The target was a PBP domain-containing protein, with this sequence: MVIAGPAMASDDESTVVLVAHVDVETQRLTRDTTRALFAMRQRSWPDGMAVRVFVLDNNHPVHARFAKERLGVYPHQLQLAWDRMVFSGTGQAPMRAFTQPDMLERLATTPGALGYLEREYLDDRVQVIAIE

The starting design was an antibody Fv, numbered sequentially along each chain: VH: QVQLVQSGAEVKKPGASVKVSCKASGYTFTDYRMHWVRQAPGQGLEWMGRIVPQTGKTKYAPRLQDRVTMTRDTSTSTVYMELSSLRSEDTAVYYCARLFFQVPGSTDYWGQGTTVTVSS VL: DVVMTQSPLSLPVTLGQPASISCKSSQSLLLSDGLTVLNWFQQRPGQSPRRLIYEVSNRSSGVPDRFSGSGSGTDFTLKISRVEAEDVGVYYCMQDLNNLPTFGQGTRLEIK

Every structure and every effect on binding described here was computed by a predictive model, and none was measured.

## Heavy-chain Lys59

The first mutant carried heavy-chain Lys59→Tyr, in CDR-H2, where the lysine formed a salt bridge with the target's Glu25. It scored below the starting design, which remained the working design. The model could not place the mutant reliably, but a neutral tyrosine was probably a poor substitute for a positive charge beside that glutamate.

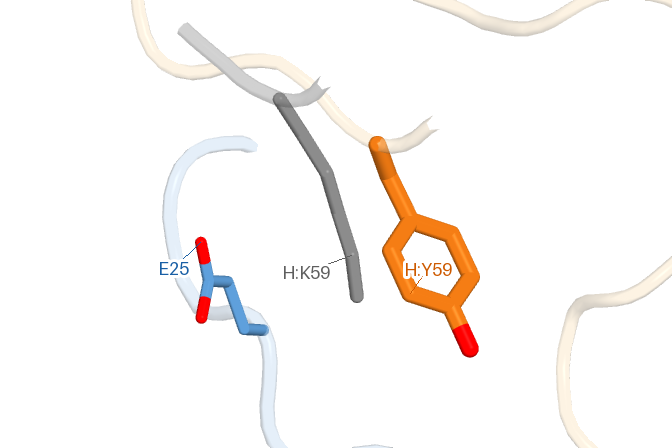
Heavy-chain Lys59→Tyr beside target Glu25, with the old side chain in gray, the new one in orange and the target in blue. Each close-up shows one of several predicted models, with close polar atoms joined by dashes; the discussion ignores those that don't recur across predictions.

## Heavy-chain Arg33 and Phe100

Next came heavy-chain Arg33→Leu + Phe100→Leu. The arginine lay against target Val22 and hydrogen-bonded to its backbone and to target Gln127, while the phenylalanine rested on target Asp124. The pair was predicted to be severely damaging, and its pose was uncertain. Losing the arginine's hydrogen bonds may have mattered, although the two changes could not be judged separately.

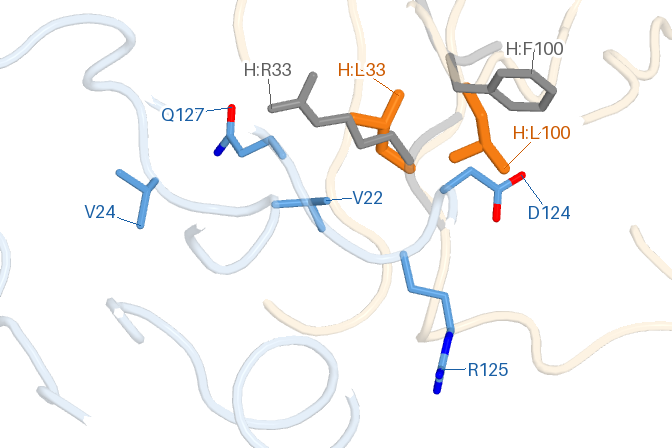
Heavy-chain Arg33→Leu + Phe100→Leu, laid onto the earlier pose, with target Val22, Asp124 and Gln127.

## Light-chain Ser32

Light-chain Ser32→Thr altered a CDR-L1 serine that touched target Glu132 and hydrogen-bonded to the backbone of target Ile131 and Glu132. By the score, this mutant was inferior. Threonine kept the hydroxyl and added only a methyl branch, and without a dependable pose the contacts offered no explanation.

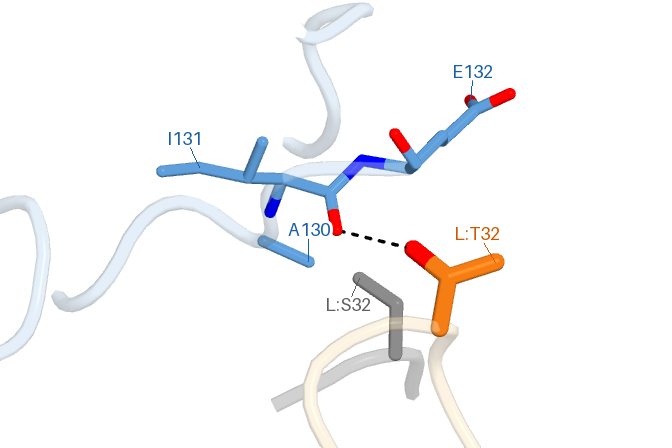
Light-chain Ser32→Thr near target Ala130, Ile131 and Glu132.

## Light-chain Asp33

One residue along, light-chain Asp33→Phe replaced an aspartate that formed a salt bridge with target Arg70. The result fell below the working design in score. No trustworthy arrangement emerged, so it was only a guess that a large, rigid aromatic ring was hard to accommodate there.

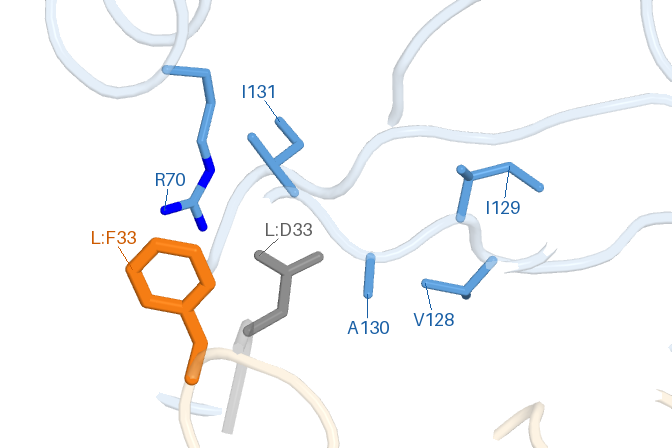
Light-chain Asp33→Phe with target Arg70 and the stretch from Val128 to Ile131.

## Heavy-chain Gln54 and Thr55

Back in CDR-H2, heavy-chain Gln54→Met + Thr55→Arg changed two neighbours. The glutamine hydrogen-bonded to target His21 and the backbone of target Thr109, and the threonine sat against target Asp23 and Pro111. Together the changes were predicted to be damaging. The new side chains could not be located with confidence, and this mutant alone could not show which was responsible.

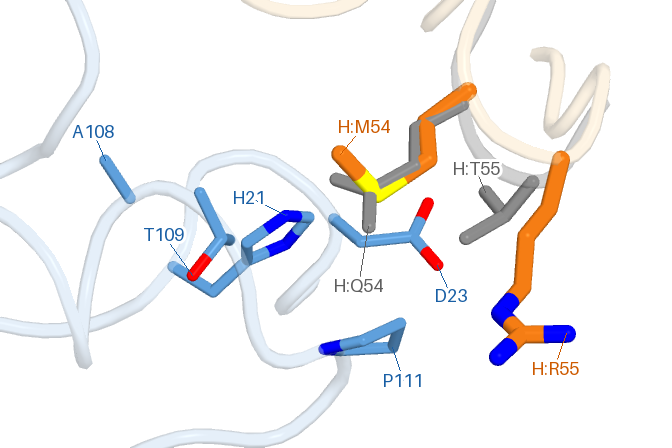
Heavy-chain Gln54→Met + Thr55→Arg among target His21, Asp23, Thr109 and Pro111.

## Light-chain Asn98

Light-chain Asn98→Ala trimmed a CDR-L3 residue that made a backbone hydrogen bond with target Gln27. This mutant scored far below the working design, and its placement was unresolved. Alanine could in principle have kept a backbone bond, so the asparagine side chain perhaps helped to shape the loop or offered polar contacts of its own.

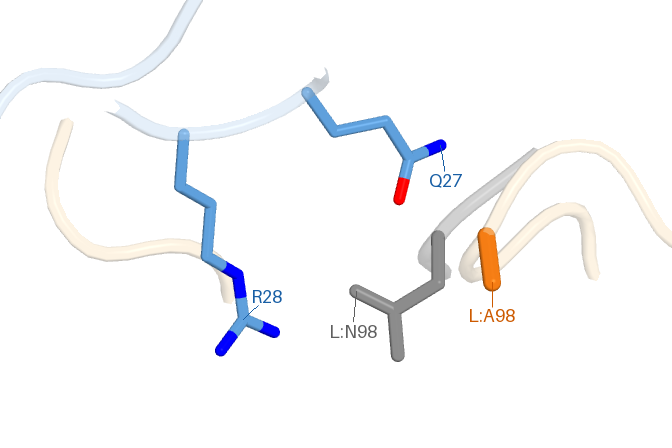
Light-chain Asn98→Ala beside target Gln27 and Arg28.

## Heavy-chain Phe100

Heavy-chain Phe100→His exchanged one ring for another in CDR-H3, where the phenylalanine leaned on target Asp124. The mutant was superior by the score and became the working design. Histidine kept the Asp124 contact and added a hydrogen bond to the backbone of target Val126. A flat ring bearing polar nitrogens seemed better suited to this acidic loop than a purely hydrocarbon one.

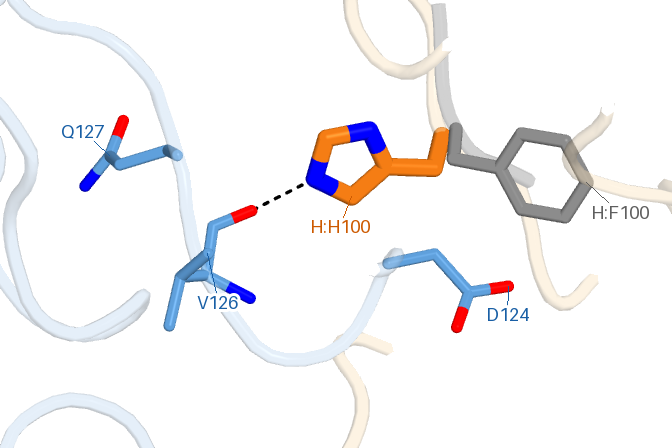
Heavy-chain Phe100→His with target Asp124, Val126 and Gln127.

## Heavy-chain Pro104

In the same loop, heavy-chain Pro104→Ser replaced a proline that only grazed target Arg119. The change was predicted to be advantageous, and it was carried forward with heavy-chain His100. The serine hydrogen-bonded to target Asp124. The likely benefit was a donor for that aspartate, which proline, with neither a hydroxyl nor a backbone NH, could not supply.

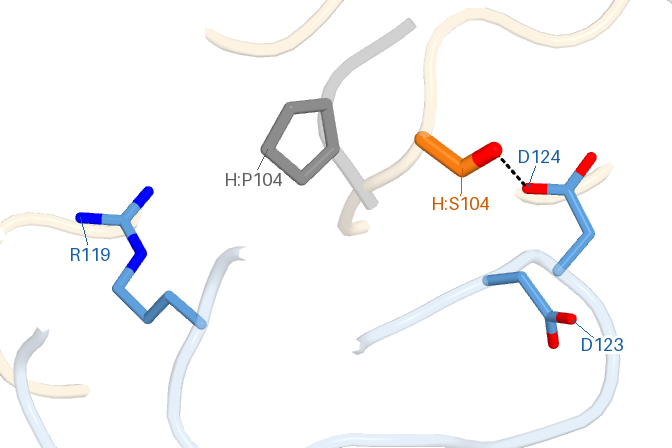
Heavy-chain Pro104→Ser near target Arg119, Asp123 and Asp124.

## Heavy-chain Gln54 and light-chain Ser32

This mutant combined heavy-chain Gln54→Met + light-chain Ser32→Trp. In the working design, the glutamine touched target Pro111 and hydrogen-bonded to target His21 and the Thr109 backbone, while the serine now merely brushed target Ala130. The combination scored above the working design, and both changes were kept.

Methionine gave up the hydrogen bonds and lay against target Thr109 and Pro111. Tryptophan spread across target Arg28, Leu29, Ile131 and Glu132. Elsewhere, heavy-chain Lys59 regained its salt bridge with target Glu25, and light-chain Leu31 lost touch with target Ala130. The broad indole ring, spanning two stretches of the target, was a plausible source of the gain, but neither change was tested alone.

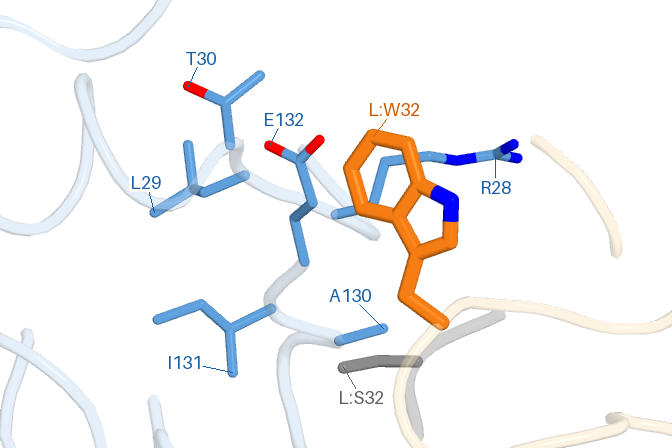
Light-chain Ser32→Trp, with the old binder laid onto the new pose, among target Arg28, Leu29, Ile131 and Glu132.

## Heavy-chain Gln102

Heavy-chain Gln102→Asn shortened a CDR-H3 side chain that lay along target Gln127 and Val128 and hydrogen-bonded to the Val128 backbone. By the score, the mutant was far inferior. The model found no convincing pose for it. Since the amide was retained, the likeliest problem was reach: one methylene less may have left it short of the target's backbone.

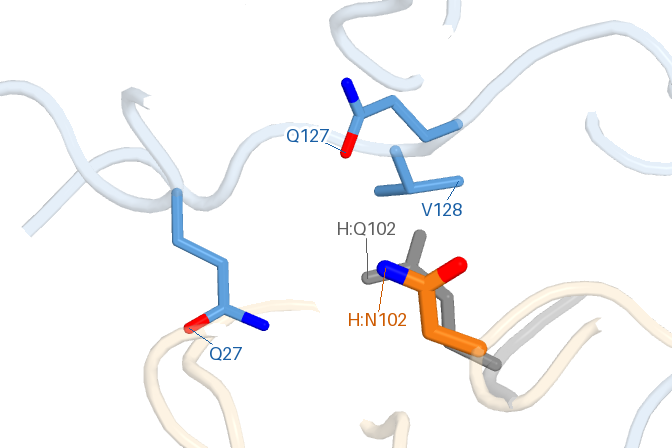
Heavy-chain Gln102→Asn with target Gln27, Gln127 and Val128.

## Heavy-chain Asp31

In CDR-H1, heavy-chain Asp31→Ser removed an aspartate that rested against target Arg125 and formed a salt bridge with it. This mutant scored below the working design. Serine still touched Arg125, suggesting that contact could not make up for the missing charge. Other contacts shifted too, including the loss of the salt bridge between heavy-chain Lys59 and target Glu25.

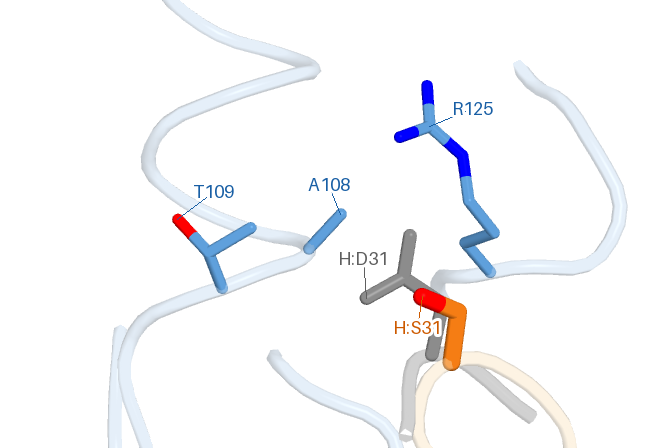
Heavy-chain Asp31→Ser near target Ala108, Thr109 and Arg125.

## Heavy-chain Lys57

Heavy-chain Lys57→Asn changed a CDR-H2 lysine that hydrogen-bonded to the backbone of target Asp23 and lay against target Glu25. The prediction was that this was highly damaging. Asparagine scarcely reached Asp23, and among more distant shifts, heavy-chain Ser104 lost its hydrogen bond to target Asp124. Both the length and the positive charge of lysine probably suited this acidic stretch.

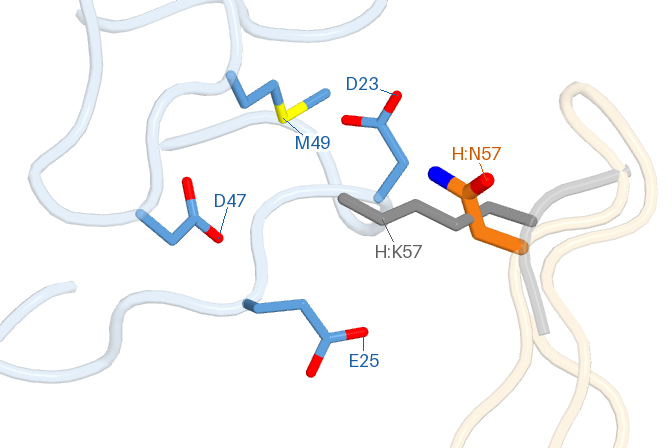
Heavy-chain Lys57→Asn with target Asp23, Glu25, Asp47 and Met49.

## Heavy-chain Asp31 revisited

Heavy-chain Asp31→Gly took away the entire side chain that paired with target Arg125. The mutant was inferior to the working design by the score. Glycine made only glancing contact with the arginine, and light-chain Leu31 parted from target Gln27, as it had in the serine mutant. The two replacements together pointed to the negative charge as the useful feature here.

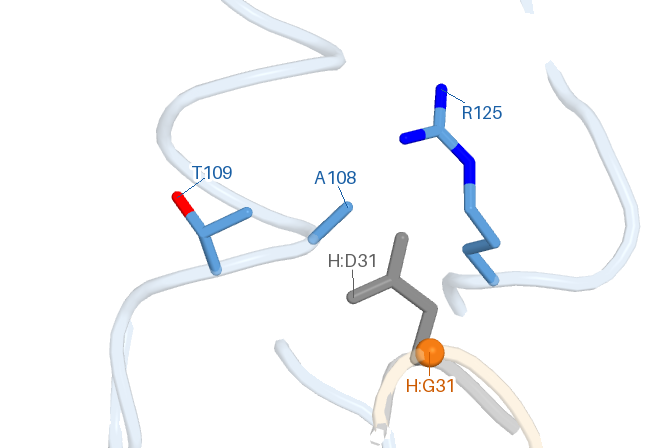
Heavy-chain Asp31→Gly near target Ala108, Thr109 and Arg125.

## Heavy-chain Val52 and light-chain Asn98

Heavy-chain Val52→His + light-chain Asn98→Leu came next. The valine nestled against target Val22 and Asp23, and the asparagine now hydrogen-bonded to target Arg28 in addition to its backbone bond with target Gln27. The pair scored far below the working design and gave no reliable pose. Histidine may have crowded the valine's site, and leucine's side chain could not hydrogen-bond to Arg28, but their shares in the loss were unknown.

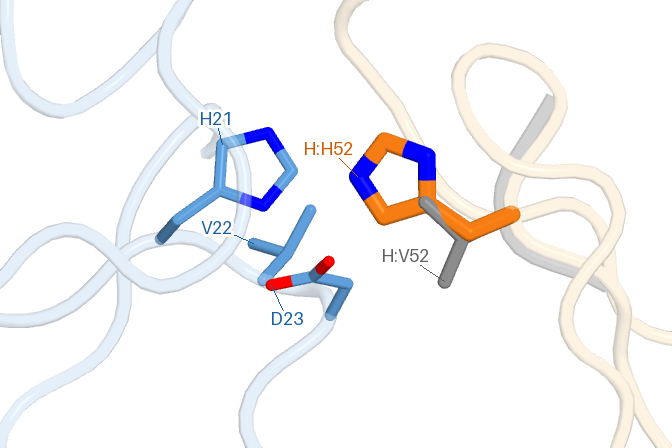
Heavy-chain Val52→His, laid onto the earlier pose, with target His21, Val22 and Asp23.

## Light-chain Asp33 revisited

Light-chain Asp33→Ile put a branched hydrocarbon in place of the salt-bridge partner of target Arg70. It was predicted to be tolerated, scoring about level with the working design, which kept its aspartate. Isoleucine only skimmed target Arg70 and Arg119. Nearby, light-chain Leu31 gained contact and a backbone hydrogen bond with target Arg28, while light-chain Trp32 lost touch with target Arg28 and Glu132. The salt bridge therefore appeared dispensable, perhaps because the loop found compensating contacts.

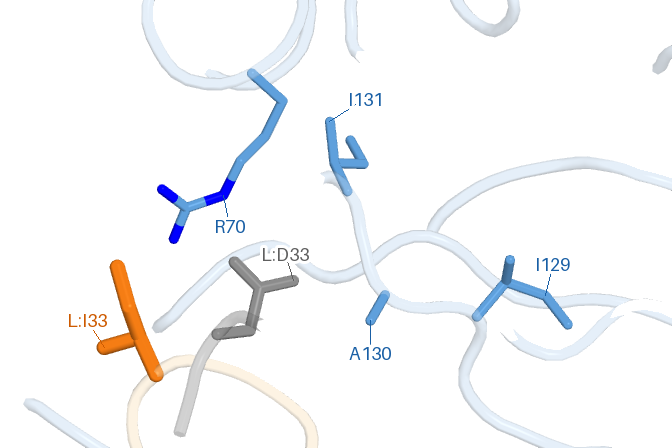
Light-chain Asp33→Ile with target Arg70, Ile129, Ala130 and Ile131.

## Heavy-chain Thr55

Heavy-chain Thr55→Arg was now made as a single change, at the threonine that sat against target Asp23 and Pro111. The mutant scored below the working design. Arginine stayed in touch with Pro111 and even formed a salt bridge with Asp23, though light-chain Trp32 lost contact with target Arg28. The local contacts did not explain the drop; confining a long, flexible side chain may have cost more than the bridge returned.

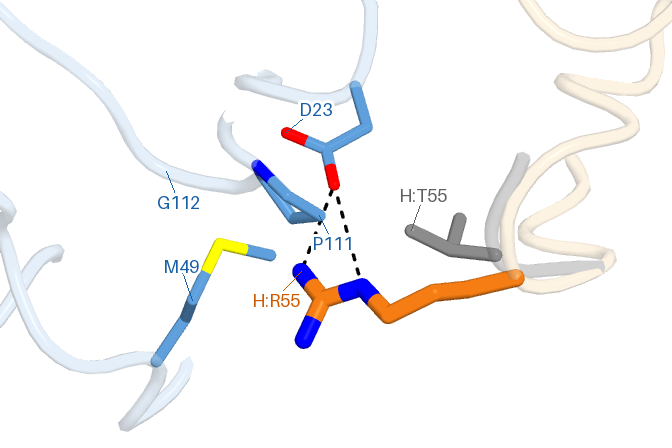
Heavy-chain Thr55→Arg among target Asp23, Met49 and Pro111.

## Heavy-chain His100

Heavy-chain His100→Arg replaced the histidine that rested on target Asp124 and hydrogen-bonded to the backbone of target Val126. This change was predicted to be very damaging. Despite its positive charge, arginine hardly met Asp124, and the Val126 bond disappeared. Heavy-chain Phe101 picked up contacts with Asp124, but heavy-chain Arg50 and Lys59 lost their salt bridges to target Glu25. The position seemed to need a compact polar ring more than a complementary charge.

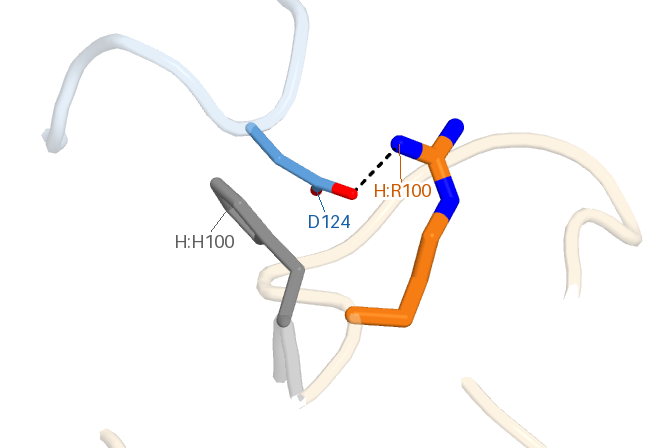
Heavy-chain His100→Arg beside target Asp124, with the old binder laid onto the new pose.

## The overall picture

The best design carried heavy-chain Gln54→Met + Phe100→His + Pro104→Ser together with light-chain Ser32→Trp. It scored far above the starting design, and its interface was predicted with confidence.

Its sequence was: VH: QVQLVQSGAEVKKPGASVKVSCKASGYTFTDYRMHWVRQAPGQGLEWMGRIVPMTGKTKYAPRLQDRVTMTRDTSTSTVYMELSSLRSEDTAVYYCARLHFQVSGSTDYWGQGTTVTVSS VL: DVVMTQSPLSLPVTLGQPASISCKSSQSLLLWDGLTVLNWFQQRPGQSPRRLIYEVSNRSSGVPDRFSGSGSGTDFTLKISRVEAEDVGVYYCMQDLNNLPTFGQGTRLEIK

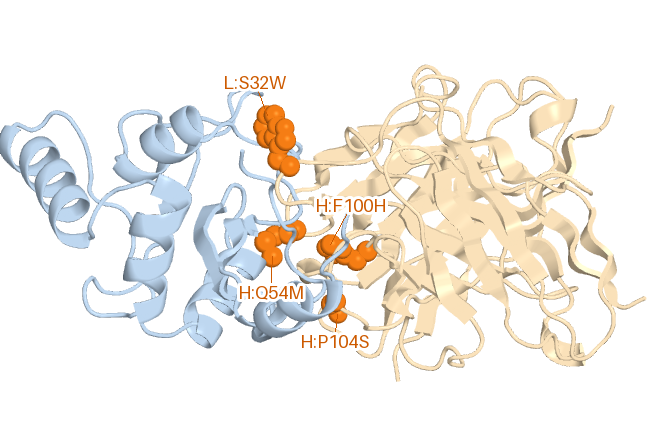
The whole final complex, with the target in pale blue, the binder in pale orange and the side chains that differ from the start as orange spheres.

So what did this target want from a binder? Along its loop from Asp123 to Val128, the predictions favored closely fitted polar groups on the heavy chain: histidine at 100 and a full-length glutamine at 102 to reach the target's backbone, a small donor at 104 for target Asp124, and an acid at 31 for target Arg125.

Along the target's Val22 to Glu25, they favored long, positive side chains, notably heavy-chain Lys57 and Lys59. Heavy-chain Arg33, Arg50 and Val52 also met that stretch, though none was tested singly. On the light chain, they favored asparagine at 98 beside target Gln27 and Arg28, and a broad tryptophan at 32, the latter judged only together with heavy-chain Met54.

The predictions argued against shortening the side chains that reached the target's backbone, and against arginine at heavy-chain 55 or 100, however inviting the nearby acids looked. They also disfavored threonine at light-chain 32 and phenylalanine at light-chain 33, where isoleucine was tolerated. Overall, they favored a matching charge only where the side chain's length and shape also appeared to suit the site.